Scientist: The target is a Rieske domain-containing protein from Cytophagales.

Its sequence is: MMRKSLFFMLLLGACSSDLSDEAIAPASFPDEVINLNLPAYNDLRTKGWMYINNIGVRGVILYHVPNTQEYYAFERNCTFQPYEACSTVEVHSSGLFMIDPCCSSQFDFSGNPMSAPAVTPLRRYDIGKAGDNTIIITDNIF

The starting nanobody, numbered sequentially along its chain, is: EVQLVESGGGVVQPGGSLRLSCVASRITISSHMMAWYRQTPGNQRDWLATIAYRGRTYYADSVKGRFTVSRDNAKNTVYLQMNSLRPEDTALYYCRDERYGYWGQGTLVTVSS

This is the structural model for those sequences.
Amino acid sequence: MMRKSLFFMLLLGACSSDLSDEAIAPASFPDEVINLNLPAYNDLRTKGWMYINNIGVRGVILYHVPNTQEYYAFERNCTFQPYEACSTVEVHSSGLFMIDPCCSSQFDFSGNPMSAPAVTPLRRYDIGKAGDNTIIITDNIF
Amino acid sequence: EVQLVESGGGVVQPGGSLRLSCVASRITISSHMMAWYRQTPGNQRDWLATIAYRGRTYYADSVKGRFTVSRDNAKNTVYLQMNSLRPEDTALYYCRDERYGYWGQGTLVTVSS
């Protein structure tokens, strides 16, 4: 028994995954309604980005695409080793890119990795217009 | 190529109703945030209504209570039901896929007696 069958069956099941393929945990949240005219969102108008801490797995970076009416919502949980407690993306102090200080992965404002070790784009949540000056962020992944 | 095709426009008297359709091809819109806009000559497109993921709807103040956005995922179609139409509703009406920014070609609605 032990020398022939059980070990063979375990090999078929055990080789299907590794840590490099880890998915970020699912997020479920009610639609986040954002009135862009409120003082709470002044940083978005002046800096072009801000944190929304109450949604997503580890928060969201809300980004205004320059010279457009478009916005992106990036999940802050880094795509490299996403279960590590420190794997959280922030906007670099330059304002020009996003970075995970834990692993030093850098991401552009399309969410694409610019440097190792991350090779997978940041998760984005859907955004849409819900009023003349109102957008919503949903938990549907883009 | 991806297409959004609006239909159902026409001429209607004040107080009348029309139902607009937006059929998508070469893209599945069932999970997408979809919106309706309208445009008069010389002006920017005005946002009217949005239908979001899971079916929540949002309306501009100018149409709230008169217009209803809905979708039929089996037909890959979004609708705009327009009731109590007014002359100021005369415009070219567009649907838009808010996920990717695709626009339809528009359908003309004329409200006149």

Colleague: All structures and binding changes here come from a model's prediction of each variant's interface, not from measurement.

Scientist: The first trial is Y58L, in the binder's CDR2. What happens?

Colleague: The calculation rates it about level with the start, so Y58 stays. Tyrosine hydrogen-bonds to target D31 and rests against target A130 and I136. Leucine keeps only the A130 contact, while binder Y53 gains one with target T138. The hydrogen bond appears dispensable when a hydrophobic side chain takes over.

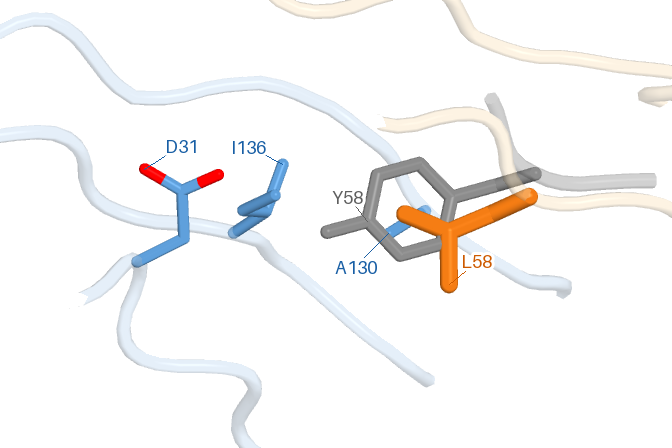
Y58L beside target D31, A130 and I136, with the old side chain gray, the new one orange and target residues blue. Each close-up shows one of several predicted models, with close polar atoms joined by dashes; the text counts only contacts that most of the models share.

Scientist: What about R54K, in the same loop?

Colleague: It is neither favored nor disfavored, and the starting design remains the current lead. Lysine forms the same salt bridge with target D139 as arginine, which suggests that either positive side chain can serve here.

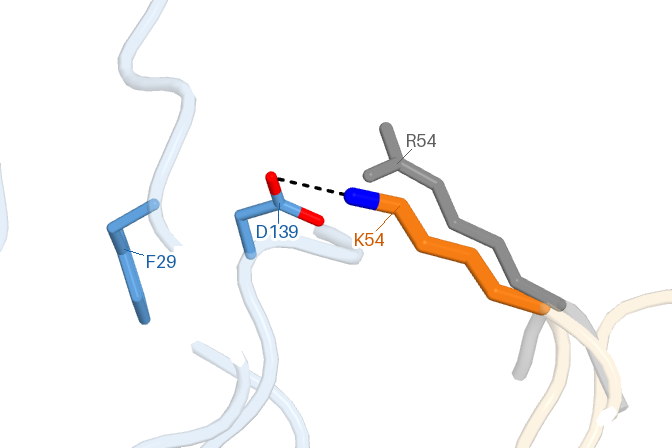
R54K with target F29 and D139.

Scientist: How does M33D fare in CDR1?

Colleague: The calculation strongly disfavors it. Methionine lies against I127, G128 and I136 on the target's strands. With aspartate, the model cannot place the binder reliably, so there are no new contacts to interpret. A short, charged side chain is probably costly to bury on that nonpolar patch.

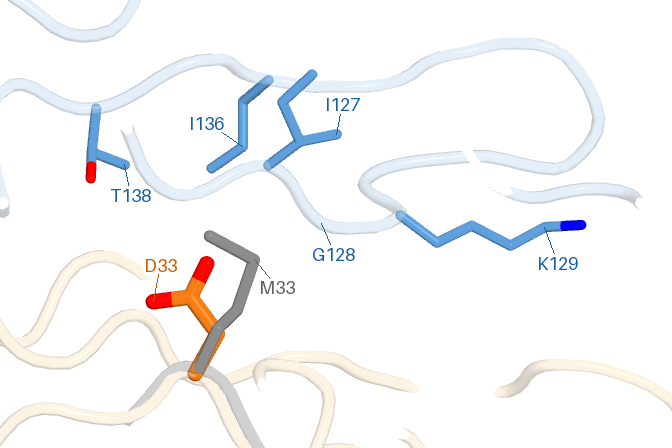
M33D laid onto the earlier design's pose, with target I127, G128, K129, I136 and T138.

Scientist: And A52T, back in CDR2?

Colleague: That substitution is favored and joins the current lead. Alanine only grazes target I136, whereas threonine settles against target T138. Next door, binder Y53 gains a hydrogen bond to target D139. The larger, branched side chain plausibly fills space that alanine leaves empty.

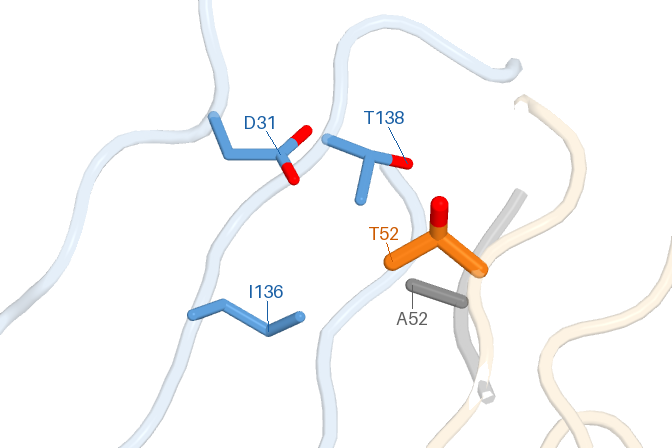
A52T with target D31, I136 and T138.

Scientist: What does T50R do, earlier in CDR2?

Colleague: It is disfavored by the calculation, so T50 is retained. Both side chains hydrogen-bond to the backbone of target K129, and arginine also presses against target G128 and K129. Elsewhere, binder R99 loses its salt bridge to target D126, and binder M33 trades target G128 for D126. Binder D61 gains a backbone hydrogen bond with target D132, but their negative charges come close. The bulkier residue may be shifting the surrounding interface.

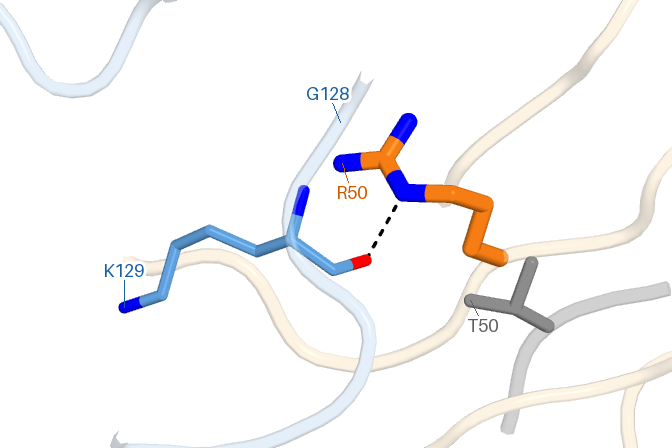
T50R with target G128 and K129.

Scientist: Suppose CDR2 takes an aromatic ring, with R54Y?

Colleague: The calculation disfavors that, and arginine stays. The salt bridge to target D139 gives way to a hydrogen bond with target D31. Since lysine is tolerated and tyrosine is not, positive charge seems to be what suits this acidic spot.

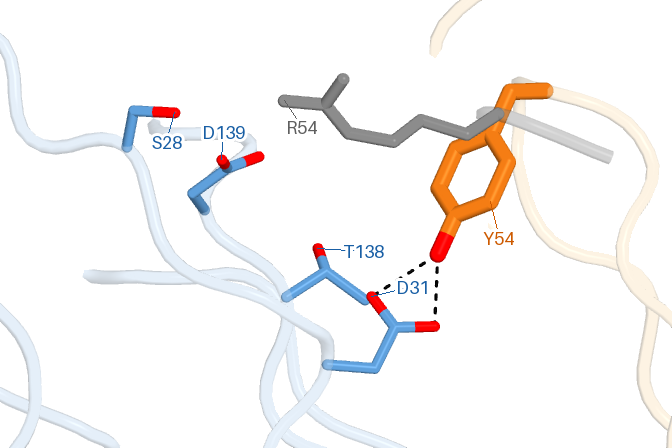
R54Y with target S28, D31, T138 and D139.

Scientist: How about Y53F/R99I, changing CDR2 and CDR3 together?

Colleague: The pair is disfavored, and neither is kept. Phenylalanine still touches target T138 and N140 but, lacking the hydroxyl, loses the hydrogen bond to D139. Isoleucine contacts target D126 and F142, giving up arginine's salt bridge to D126 and its hydrogen bond to the I141 backbone. Binder Y58 also loses its bond to target D31, and binder D61 nears the like-charged target D132. Lost polar contacts may explain the result, but the cost cannot be assigned to either substitution.

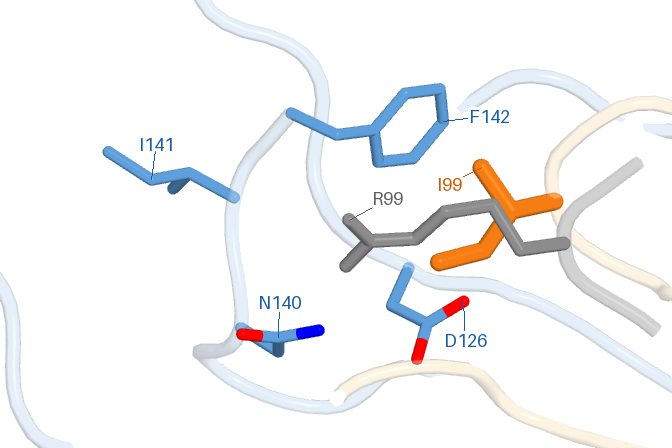
R99I with target D126, N140, I141 and F142.

Scientist: What comes of Y58H, in CDR2?

Colleague: Histidine is disfavored relative to the current lead. It keeps tyrosine's contact with target I136 but loses A130 and the hydrogen bond to D31. Leucine loses that bond without penalty, so the likelier problem is histidine's greater polarity or its failure to cover target A130.

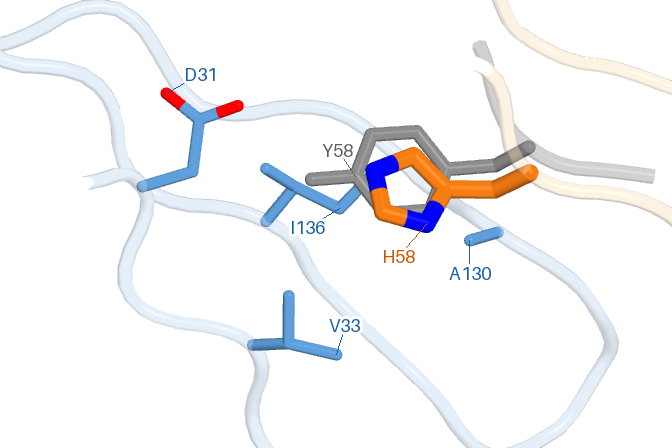
Y58H with target D31, V33, A130 and I136.

Scientist: How does the calculation treat E98Y, in CDR3?

Colleague: It favors it by a wide margin, and the current lead now carries A52T/E98Y. Glutamate hardly reaches target K129, while tyrosine lies across G128 and K129 and hydrogen-bonds to the K129 backbone. Binder M33 adds contact with target D126, though binder Y58 loses its bond to target D31. The gain could come from the new contacts, from removing a negative charge, or from both.

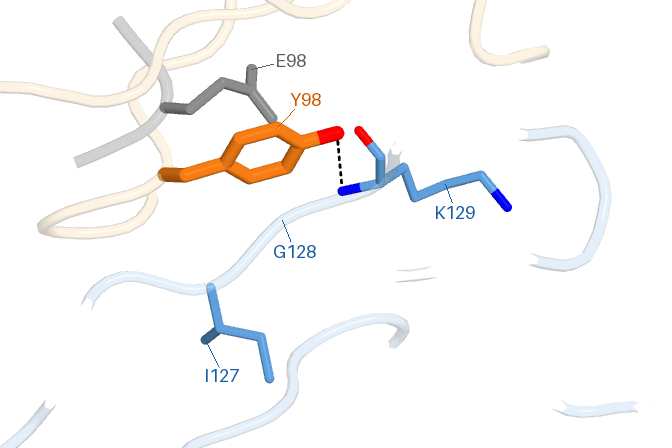
E98Y with target I127, G128 and K129.

Scientist: And R99Y, at the neighboring position?

Colleague: The calculation has no real preference, so R99 stays in the current lead. Tyrosine gives up the salt bridge to target D126 but lies against D126, I141 and F142, with hydrogen bonds involving backbone atoms to D126 and I141. Binder M33 gains a backbone hydrogen bond with target D126 and contact with T138, and binder R54 gains a salt bridge to target D31. These additions may offset the lost charge pair.

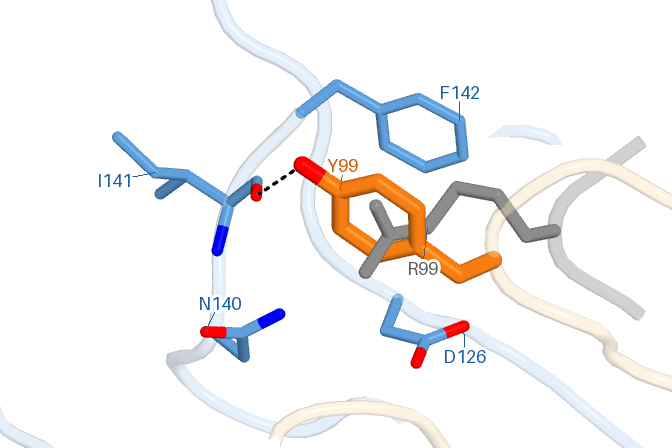
R99Y with target D126, N140, I141 and F142.

Scientist: What does a larger ring do in CDR2, with Y53W?

Colleague: The prediction is essentially unchanged, and tryptophan is not adopted. It keeps tyrosine's contact with target N140 and drops the hydrogen bond to D139. That bond therefore looks optional, at least with a large aromatic ring in place.

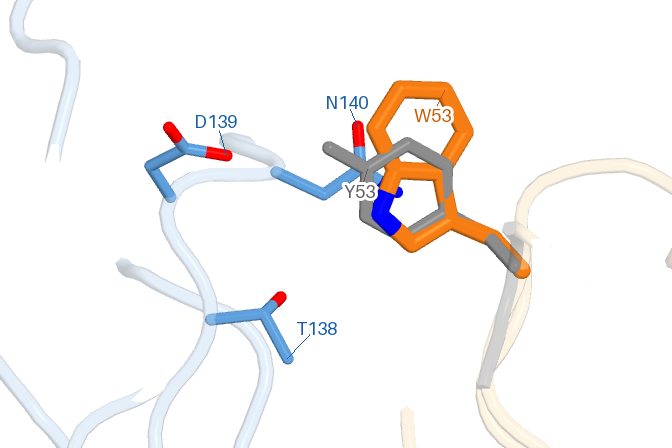
Y53W with target T138, D139 and N140.

Scientist: Where does Y98K, in CDR3, come out?

Colleague: About even with the current lead, which keeps Y98. Lysine replaces tyrosine's contacts at target G128 and K129 with a salt bridge to target E70. Binder M33 loses touch with target G128 and I136, while binder D61 gains contact with target D132. Since two such different side chains do equally well, much of the earlier gain may come from removing glutamate's negative charge near target E70.

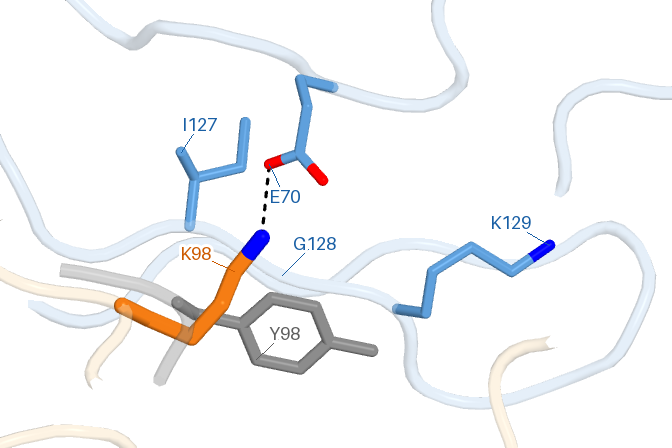
Y98K with target E70, I127, G128 and K129.

Scientist: What about M33I, in CDR1?

Colleague: It is disfavored, so methionine remains. Isoleucine still meets target D126, I127 and G128, but touches T138 in place of I136. Binder Y98 also loses its hydrogen bond to the backbone of target K129. Taken with the aspartate result, this suggests that the site prefers methionine's length and flexibility as well as its nonpolar character.

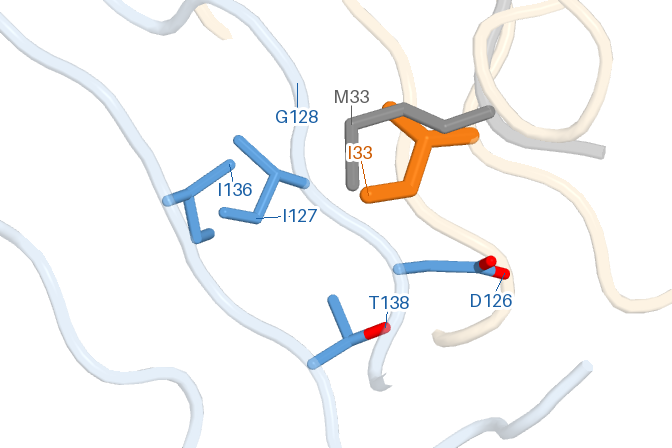
M33I with target D126, I127, G128, I136 and T138.

Scientist: How does T52N do in CDR2?

Colleague: The calculation favors the existing threonine. Asparagine hydrogen-bonds to target D31, and binder Y58 regains its own bond to that residue, but the contact with target T138 disappears. A close fit against T138 seems to be worth more than these polar contacts, which must compete with water.

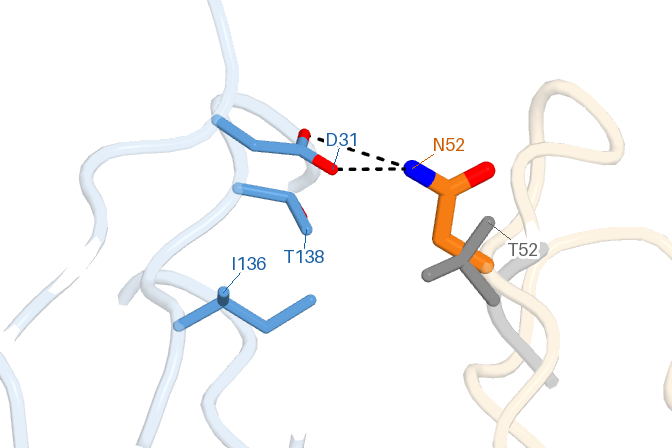
T52N with target D31, I136 and T138.

Scientist: And the CDR3 pair Y98E/R99I?

Colleague: It is heavily disfavored, and both substitutions are dropped. Glutamate merely brushes target I127, losing tyrosine's contacts with G128 and K129, including the backbone hydrogen bond. Isoleucine touches target D126 and F142 but cannot form arginine's salt bridge. Undoing E98Y probably accounts for much of the decline, given that substitution's effect alone, while the share due to R99I is unknown.

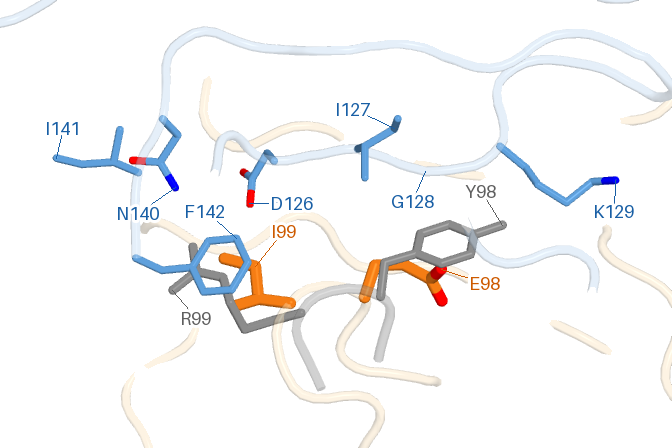
Y98E/R99I with target D126, I127, G128, K129, N140, I141 and F142.

Scientist: What happens with I29V/R99Y, in CDR1 and CDR3?

Colleague: This combination is favored by the calculation, and both substitutions enter the current lead. Neither isoleucine nor valine at binder position 29 makes a lasting target contact. Tyrosine exchanges the salt bridge to target D126 for backbone hydrogen bonds with R124 and D126, resting against both and against F142. In CDR1, S31 meets target I141, H32 meets target F142, and M33 gains a backbone hydrogen bond with target D126. Binder S31 and Y53 both let go of target N140.

R99Y alone makes little difference, so valine may help CDR1 settle differently, by itself or together with the tyrosine. The contacts do not show how.

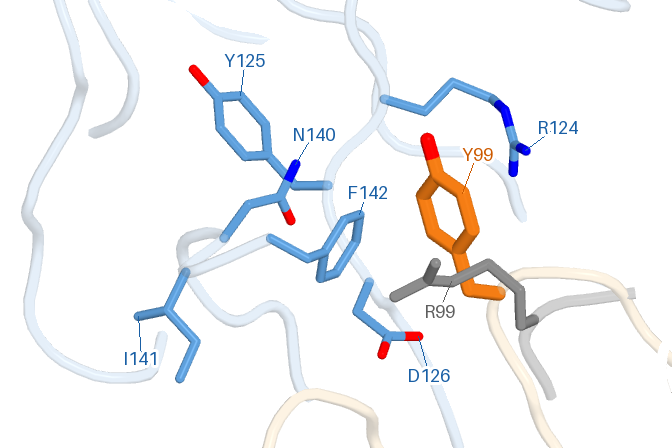
R99Y with target R124, Y125, D126, N140, I141 and F142.

Scientist: What is the effect of T52S, in CDR2?

Colleague: Serine is disfavored, and threonine stays. Serine only skims target D31 and loses the contact with T138, as does binder M33. Because serine keeps the hydroxyl but lacks the methyl group, that methyl probably supplies the fit. Alanine and asparagine likewise miss target T138, and both trail threonine.

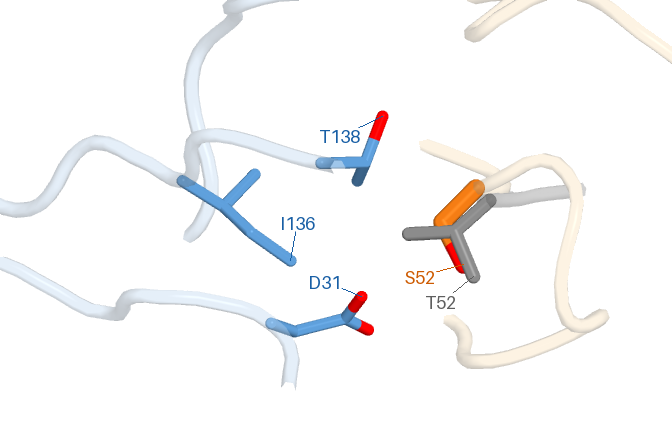
T52S with target D31, I136 and T138.

Scientist: Which design comes out best overall?

Colleague: The one carrying I29V/A52T/E98Y/R99Y. The calculation strongly favors it over the start and predicts its interface with confidence.

Its sequence is: EVQLVESGGGVVQPGGSLRLSCVASRITVSSHMMAWYRQTPGNQRDWLATITYRGRTYYADSVKGRFTVSRDNAKNTVYLQMNSLRPEDTALYYCRDYYYGYWGQGTLVTVSS

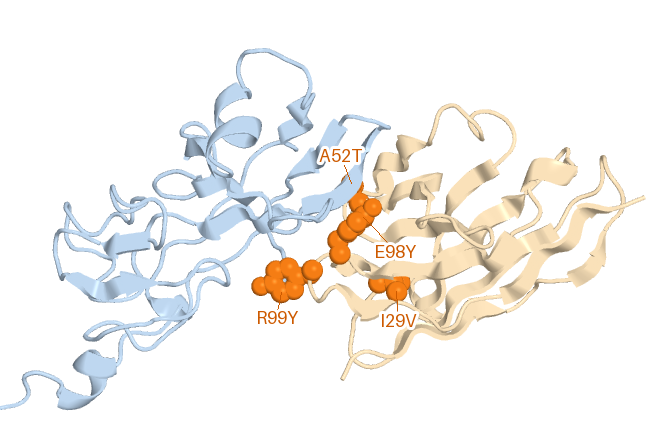
The whole final complex, with the target pale blue, the binder pale orange and the side chains of I29V/A52T/E98Y/R99Y as orange spheres.

Scientist: So what does this target want from a binder?

Colleague: The predictions favor close coverage of the target's strands around I127 to A130 and I136, with positive charges facing nearby acidic loop residues. On the binder, that means flexible, nonpolar methionine at 33, threonine at 52 against target T138, and tyrosine or leucine at 58 over target A130. Position 98 gives the largest predicted gain, with tyrosine lying along the strand, and lysine paired with target E70 does about as well.

Around these, the predictions favor arginine or lysine at binder position 54, facing target D139, and accept tyrosine or tryptophan at 53. Position 99 takes arginine or tyrosine beside target D126 and F142, with tyrosine ahead only in the design that also has valine at 29. Binder W47 covers target K129 to G131, and binder R96 pairs with target E70, though no trial tests either.

The changes they disfavor most put an acidic side chain at binder position 33 or 98. They also weigh against isoleucine at 33, bulky arginine in place of T50, alanine, serine or asparagine at 52, uncharged tyrosine at 54, and histidine at 58. An added hydrogen bond is not enough to make a substitution favored when it costs a close fit or a well-placed charge.